# Substitutions at a nanobody's interface with eIF4E

The site on eukaryotic translation initiation factor 4E (eIF4E), the mRNA cap-binding protein, poses a mixed chemical problem. A helix bearing leucine and isoleucine side chains lies beside a strand with exposed backbone groups, and acidic residues border both. A nanobody has to cover the hydrocarbon without stripping water from polar groups that it cannot satisfy. All structures and binding effects described here are inferred by computation, not observed in experiments.

Target sequence: MPGCDYSLFKDDIAPMWEDEKNKRGGRWLITLNKQQRRSDLDRFWLETLLCLIGESFDDYSDDVCGAVVNVRAKGDKIAIWTTECENREAVTHIGRVYKERLGLPPKIVIGYQSYADTATKSSSTTKNRFVV

Starting nanobody: QVQLVESGGGLVQAGGSLRLSCAASGSISGLAAMGWYRQAPGKQRELVATIFFIGRKKYADSVKGRFTISRDNAKNTVYLQMNSLKPEDTAVYYCRHINIYGGRIKDYWGQGTQVTVSS

Modelled complex:
């Protein structure tokens, strides 16, 4: 349904936009074109949910705090959020595992953006802190 | 609130079998997953097995082929069948129940049941 947002966060963690103290986090962003809404959106969201609740990131699973899906007429987005964008080892491990779980081919690159950077810019102009 | 009642732990010789049970009661709407974790002395708690509401299962590599998780939806009960038990399986086993409500993930934990595997 276009114009909808869904967010899912661990109970003891406020989303970054609700509490300024939690703005140290960031997200691995998946952008989908309109055609992918029918082919990929639901299965990517399901895999994202399973990663979030299923301890999918080994020693770094506690760095994952939530997930958000944005359904828009111009294209959909899915993101998995981590609590600390400066935890390079945790962030890059999470990104590699997440990409694999989504079944994305190696030639496709996904990017990690800090919350602070996304709050001041559009997703298309936001600089990636990491890529995998 | 969700209440969890665990049973089935005990002492068993290596090579033996045990079946753990965990019955969930209370506000079980929004169930996303049920599962088992274990903690041996001096070690961190680790995932053993999870069954998701969609029926998909996940196992730790150390127990694949030996342990089977299953769920009885009518009884809201999750089971862990543990075969070919090894001394390394000795731990306190905890039941975990995960609910999603209002965009929040809530965890509920049992009190744990001891499993001891003698050589």
């Amino acid at each position: 349904m276009p114009g909808c947002d869904y967010s899912l966060f661990k109970d003891d963690i406020a989303p970054m936009w609700e509490d300024e103290k939690n703005k140290r986090g960031g997200r691995w962003l998946i952008t989908l074109n309109k055609q992918q809404r029918r082919s990929d959106l639901d299965r990517f969201w399901l895999e994202t949910l399973l990663c979030l609740i299923g301890e999918s990131f080994d020693d770094y699973s506690d760095d994952v705090c939530g997930a958000v899906v944005n359904v828009r007429a111009k294209g959909d987005k899915i993101a998995i959020w981590t609590t600390e964008c400066e935890n390079r080892e945790a962030v890059t491990h999470i990104g590699r595992v997440y990409k694999e779980r989504l079944g994305l081919p190696p030639k496709i690159v996904i990017g990690y953006q800090s919350y602070a950077d996304t709050a001041t810019k559009s997703s298309s102009t936001t600089k990636n802190r990491f890529v995998v | 609130q969700v209440q969890l009642v665990e049973s089935g732990g005990g002492l068993v010789q290596a090579g033996g079998s045990l079946r753990l049970s965990c019955a969930a009661s209370g506000s079980i709407s929004g169930l996303a997953a049920m599962g088992w974790y274990r903690q041996a002395p001096g070690k961190q708690r680790e995932l053993v097995a999870t069954i998701f509401f969609i029926g998909r299962k996940k196992y730790a590599d150390s127990v694949k082929g030996r342990f089977t998780i299953s769920r009885d939806n009518a009884k809201n009960t999750v089971y862990l069948q543990m075969n070919s038990l090894k001394p390394e399986d000795t731990a306190v086993y905890y039941c975990r129940h995960i609910n999603i409500y209002g965009g929040r993930i809530k965890d509920y934990w049992g009190q744990g049941t001891q499993v001891t595997v003698s050589s």

Numbering is sequential along each chain and follows no antibody scheme. At the start, the nanobody's CDR2 lies on the target helix, while CDR3 pairs with the strand and reaches across to the same helix. Each step modifies the working design, meaning the best one so far.

## Step 1: Phe52→Met/Ile105→Val

With Phe52→Met in CDR2 and Ile105→Val in CDR3, predicted binding is far weaker. Binder Phe52 normally covers target Leu50, Ile53 and Gly54. Binder Ile105 sits among target Leu8, Phe9, Leu52 and Ile53, its backbone hydrogen-bonded to those of Phe9 and Asp11. The variant cannot be placed reliably. Both substitutions plausibly reduce hydrophobic coverage, but their effects cannot be separated, and the starting design stays.

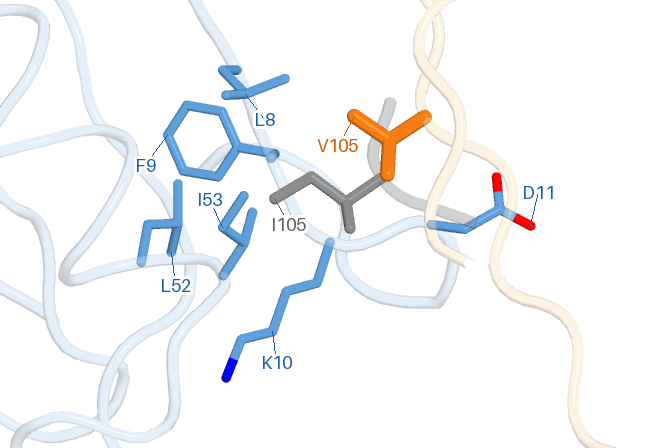
Ile105→Val, laid onto the earlier pose, with the old side chain gray, the new one orange, and target Leu8, Phe9, Leu52, Ile53 and neighbors blue. Only one of the repeated predictions is pictured each time, with dashes for its possible hydrogen bonds; the description keeps to bonds found in a majority of the models.

## Step 2: Lys58→Asn

Lys58→Asn, alone in CDR2, ranks far lower and is dropped. The lysine donates hydrogen bonds to the backbone of target Gly54 and Glu55, at the end of the helix. Asparagine is probably too short to reach them, though without a dependable model of the complex it is unclear whether that accounts for the loss.

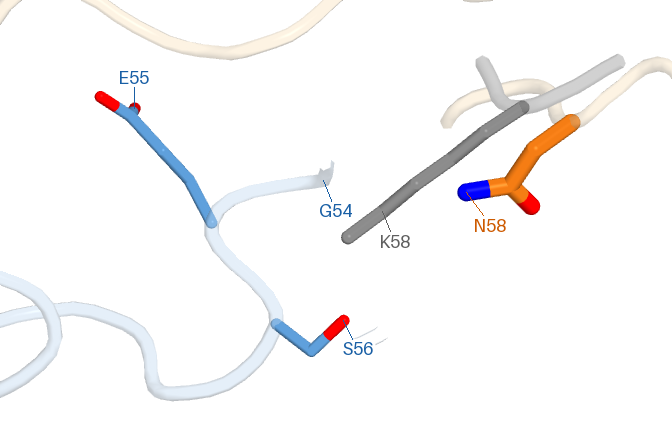
Lys58→Asn beside target Gly54, Glu55 and Ser56.

## Step 3: Ala32→Leu/Phe52→Trp

Combining Ala32→Leu in CDR1 with Phe52→Trp underperforms badly in silico. Binder Ala32 only grazes target Ile53, which the binder's Phe52 also contacts. Enlarging both side chains could crowd this part of the helix, but no convincing bound arrangement emerges to show it. Neither is kept.

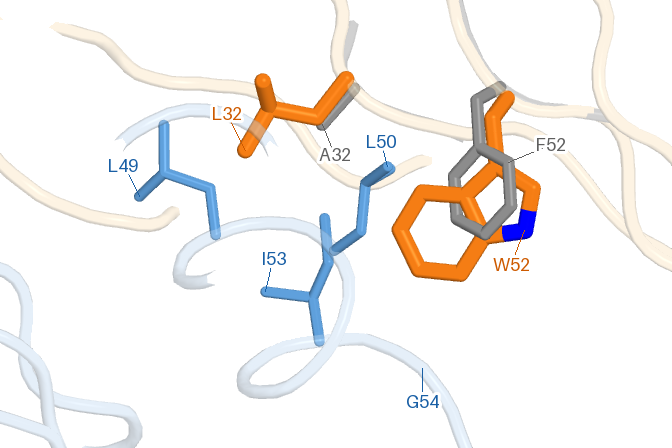
Phe52→Trp and Ala32→Leu with target Leu49, Leu50, Ile53 and Gly54.

## Step 4: Ala32→Leu/Ile54→Ala

When Ala32→Leu is paired with Ile54→Ala in CDR2, predicted affinity falls sharply. Binder Ile54 rests against target Leu46, a contact that alanine's methyl group is unlikely to preserve. The variant's placement is uncertain, so either lost packing or added bulk in CDR1 could be responsible. The working design is still the original.

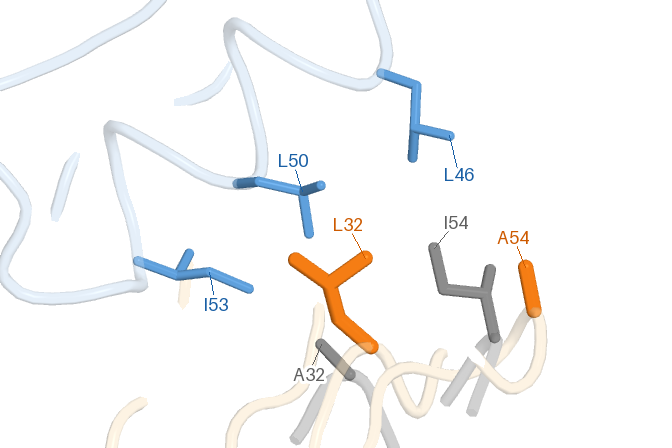
Ala32→Leu and Ile54→Ala with target Leu46, Leu50 and Ile53.

## Step 5: Ile98→Val

Ile98→Val in CDR3 outperforms the working design in silico and is carried forward. Valine keeps the contact with target Ile53 while being one carbon smaller. Nearby, binder Arg96 exchanges its salt bridge to target Glu55 for a hydrogen bond to the Ile53 backbone, and binder Lys106 gains a salt bridge to target Asp11. The smaller branched side chain may let CDR3 settle more comfortably.

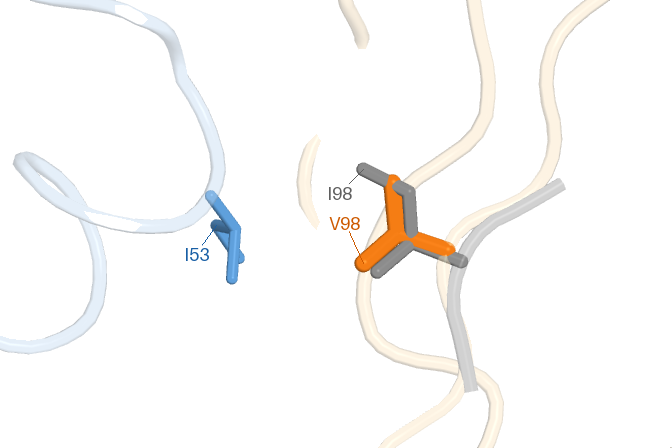
Ile98→Val beside target Ile53.

## Step 6: Ala32→Leu/Phe52→Asp

Ala32→Leu/Phe52→Asp ranks far below the new working design and is discarded. No trustworthy complex results. Aspartate would put a carboxylate where the ring covers target Leu50, Ile53 and Gly54, and those residues offer little to repay its desolvation. The leucine in CDR1 again confounds the interpretation.

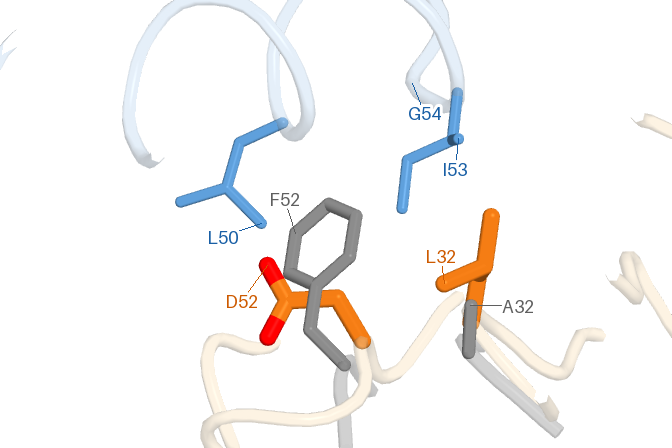
Phe52→Asp and Ala32→Leu with target Leu50, Ile53 and Gly54.

## Step 7: Lys58→Asn/Asn99→Gln

With Lys58→Asn and the CDR3 substitution Asn99→Gln together, predicted binding is stronger, and both join the working design. Binder Asn58 gives up the hydrogen bonds to target Gly54 and Glu55, and binder position 99 has no persistent contact before or after. Binder Arg96 regains its salt bridge to target Glu55, although binder Asp107 now lies near that same negative charge and binder Ile100 loses contact with target Leu49.

These contacts do not readily explain the gain. Since Lys58→Asn is very costly in step 2, its effect seems to depend on the background, which now includes Val98 and Gln99.

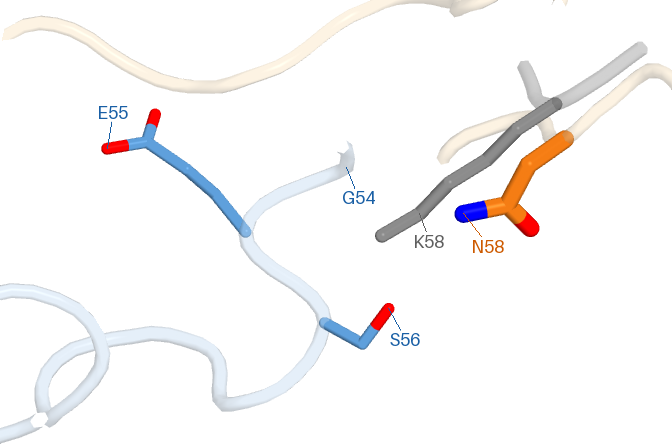
Lys58→Asn with target Gly54, Glu55 and Ser56.

## Step 8: Phe52→Glu/Arg56→Lys

The CDR2 pair Phe52→Glu/Arg56→Lys makes predicted affinity fall steeply and is not retained. Binder Arg56 forms a salt bridge with target Glu47 and lies along Leu50, despite the nearby positive charge of target Arg101. Lysine preserves the charge with less reach, while glutamate brings an acid to a hydrophobic patch. Either could contribute, and the variant has no well-defined binding mode.

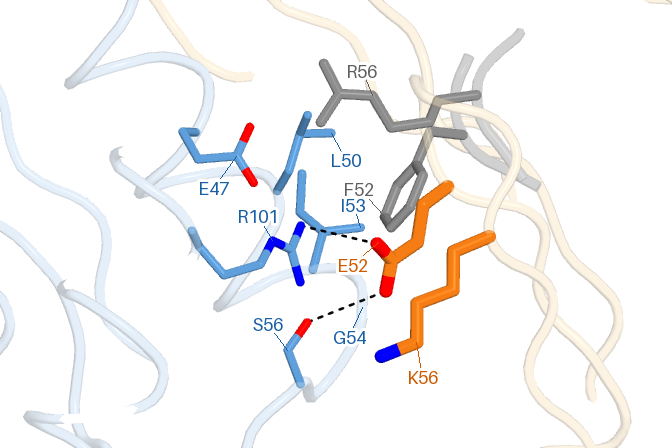
Phe52→Glu and Arg56→Lys with target Glu47, Leu50, Ile53, Gly54 and Arg101.

## Step 9: Phe52→Thr/Gln99→Glu

Phe52→Thr/Gln99→Glu underperforms in silico, leaving the working design unchanged. Threonine reaches target Leu50 but not Ile53 or Gly54. Binder Ala33 and Phe53 pick up helix contacts, while binder Arg56 leaves target Leu50 and binder Arg96 loses its hydrogen bond to target Ile53. The neighbors apparently compensate only partly for the missing ring. Binder Glu99 makes no lasting contact, though its charge may be unwelcome near an acidic site.

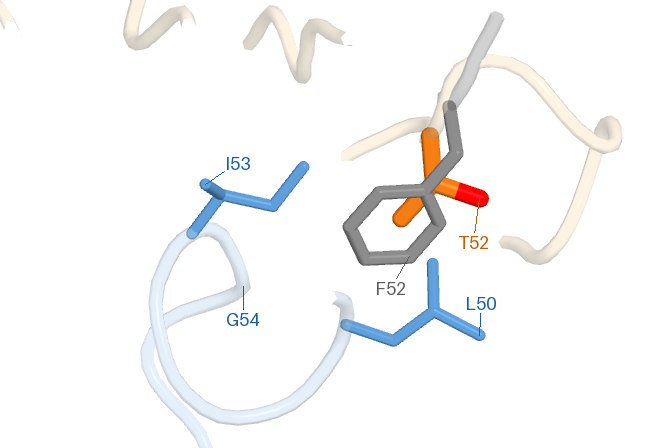
Phe52→Thr with target Leu50, Ile53 and Gly54.

## Step 10: Ala33→Gly/Ile54→Val

For Ala33→Gly in CDR1 with Ile54→Val, predicted binding is weaker, so both are set aside. In the working design, binder Ala33 brushes target Ile53 and binder Ile54 meets target Leu46 and Leu50. Neither smaller residue holds a contact. Lost hydrophobic surface is a reasonable explanation, and glycine may also loosen the loop.

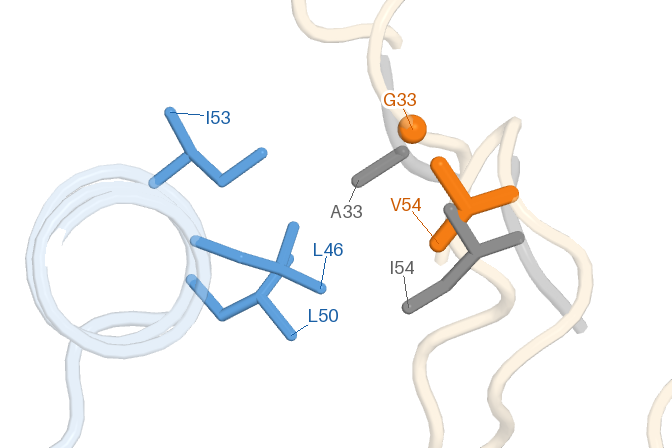
Ile54→Val and Ala33→Gly with target Leu46, Leu50 and Ile53.

## Step 11: Phe52→Leu/Val98→Pro

The Phe52→Leu/Val98→Pro variant ranks lower and is not adopted. Leucine retains target Leu50 and Ile53 but misses Gly54, where a flat ring may lie more closely against the helix. Proline still touches target Ile53, but removes a backbone NH and may strain CDR3. Elsewhere, binder Ile105 loses its packing with target Phe9, as does binder Arg56 with target Leu50.

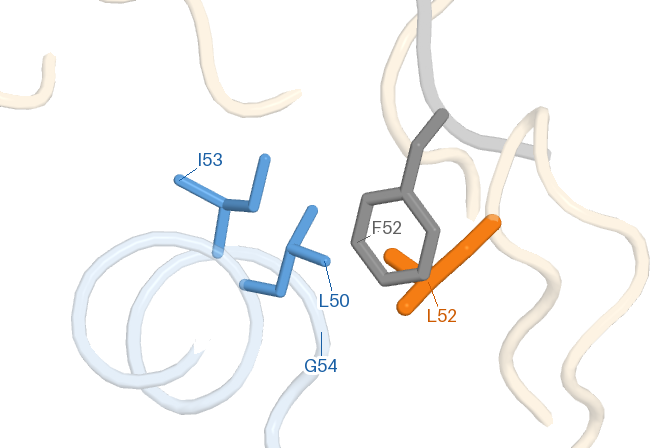
Phe52→Leu with target Leu50, Ile53 and Gly54.

## Step 12: Phe52→Asn/Ile105→Val

Phe52→Asn/Ile105→Val underperforms by a wide margin in silico and is dropped. As in step 1, the nanobody has no reliable placement. A small polar amide is probably a poor cover for target Leu50 and Ile53, and valine would fill less of the space between target Leu8 and Leu52.

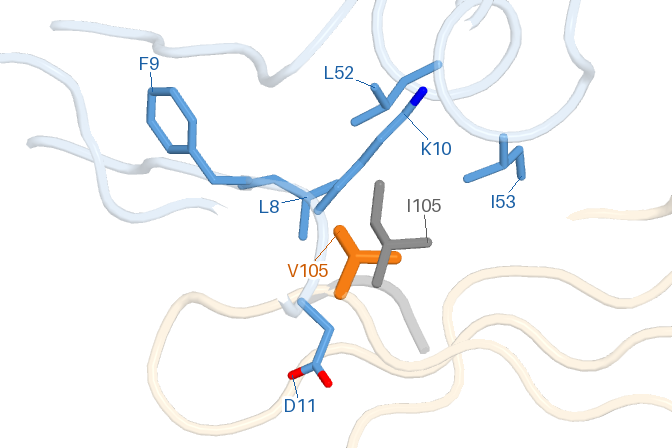
Ile105→Val with target Leu8, Phe9, Lys10, Asp11, Leu52 and Ile53.

## Step 13: Ala32→Asn/Ile105→Tyr

With Ala32→Asn/Ile105→Tyr, predicted affinity rises, and this becomes the working design. Tyrosine preserves isoleucine's packing partners and backbone hydrogen bonds, and also contacts target Lys10. Binder Asn32 still only skims target Ile53, but binder Ala33 and Phe53 now close against that residue. The aromatic ring may fill the junction of strand and helix better, although the gain belongs to the pair.

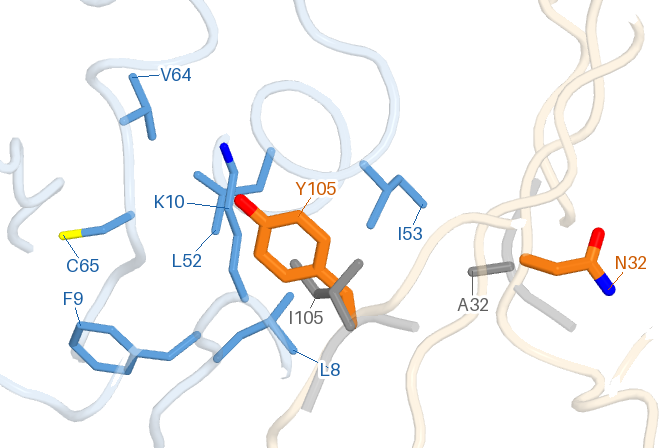
Ile105→Tyr and Ala32→Asn with target Leu8, Phe9, Lys10, Leu52, Ile53, Val64 and Cys65.

## Step 14: Ala33→Ile/Tyr105→Gln

After Ala33→Ile/Tyr105→Gln, predicted binding is much weaker, and the working design stands. Binder Ala33 already lies against target Ile53, so isoleucine may not fit. Glutamine would replace the ring beside target Leu8, Phe9 and Leu52 with a flexible polar group. The modelled complex is too uncertain to distinguish these explanations.

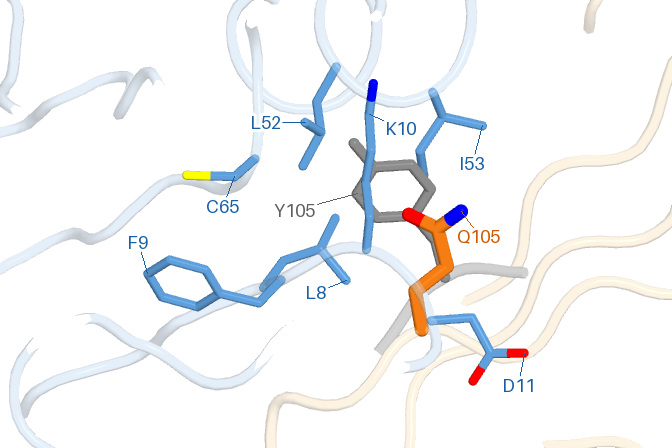
Tyr105→Gln with target Leu8, Phe9, Lys10, Asp11, Leu52 and Ile53.

## Step 15: Asn32→Leu

Asn32→Leu by itself ranks far lower and is rejected. Leucine makes fuller contact with target Ile53, but binder Ala33, Phe53 and Ile100 all lose theirs. A salt bridge gained between binder Arg104 and target Glu18 does not rescue it. Leucine appears to wedge its neighbors off the helix, which suggests that it may also contribute to the losses in steps 3, 4 and 6.

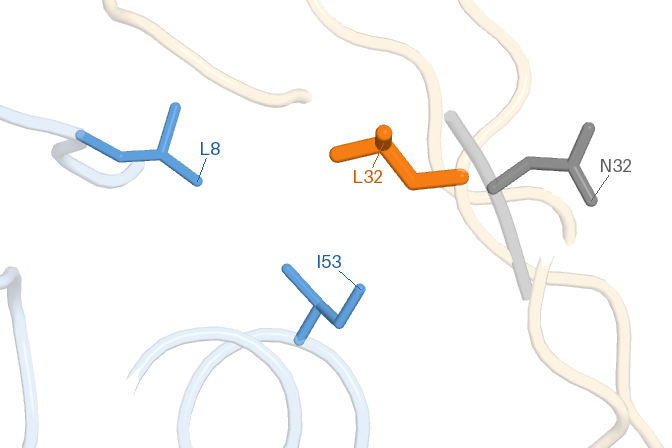
Asn32→Leu with target Leu8 and Ile53.

## Step 16: Arg56→Ser/Tyr105→Ile

With Arg56→Ser and the reversion Tyr105→Ile, predicted affinity falls, and neither is kept. Serine loses the salt bridge to target Glu47 and the contact with Leu50. Isoleucine still reaches target Lys10, so that contact does not require tyrosine, but it now misses Ile53. Hydrogen bonds from binder Arg96 and Gly103 to the target backbone also disappear. Gains elsewhere, including a salt bridge from binder Arg104 to target Asp11, seem insufficient to compensate.

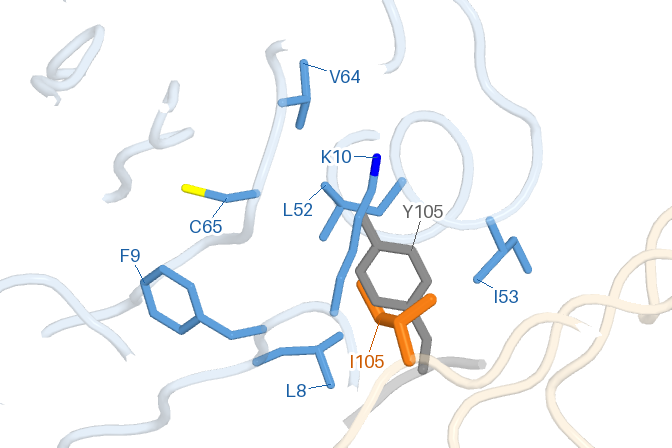
Tyr105→Ile with target Leu8, Phe9, Lys10, Leu52, Ile53, Val64 and Cys65.

## The final design and what the site asks for

The best design is that of step 13, carrying Ala32→Asn/Lys58→Asn/Ile98→Val/Asn99→Gln/Ile105→Tyr. It ranks far above the starting nanobody, and its interface is predicted with confidence.

Final sequence: QVQLVESGGGLVQAGGSLRLSCAASGSISGLNAMGWYRQAPGKQRELVATIFFIGRKNYADSVKGRFTISRDNAKNTVYLQMNSLKPEDTAVYYCRHVQIYGGRYKDYWGQGTQVTVSS

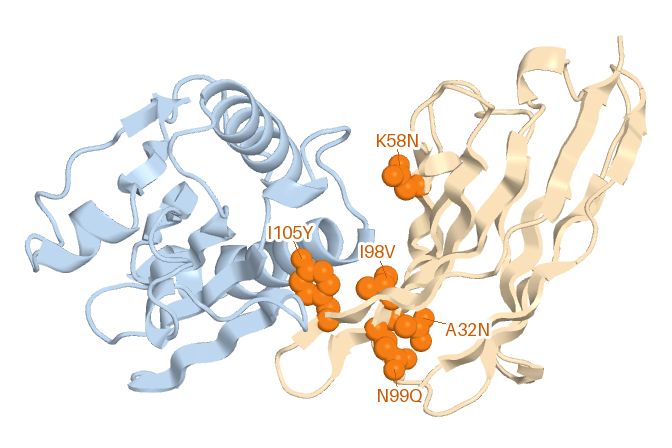
The whole final complex, with the target pale blue, the binder pale orange and the side chains that differ from the start as orange spheres.

The predictions favor closely fitted hydrophobic cover over target Leu50, Ile53 and Gly54. Binder Phe52 supplies a flat ring, while Ala33, Phe53, Val98 and Ile100 gather around target Ile53. Every replacement of Phe52 ranks lower, although none is tested alone. The isolated substitutions argue against simply adding bulk: valine is preferred to isoleucine at binder position 98, and asparagine to leucine at 32.

Along the strand, the favored arrangement pairs the backbone of binder Gly103 with target Phe9, and that of binder Tyr105 with target Phe9 and Asp11. Binder position 105 appears to need a large, mostly hydrophobic side chain spanning target Leu8 and Leu52. At the acidic rim, binder Arg56 and Arg96 provide long cationic partners for target Glu47 and Glu55, respectively.

The predictions discourage leucine at binder position 32 most directly. On the weaker evidence of paired substitutions, they also discourage polar or acidic residues at 52, valine or glutamine at 105, departures from alanine at 33, and shorter side chains at 54 and 56.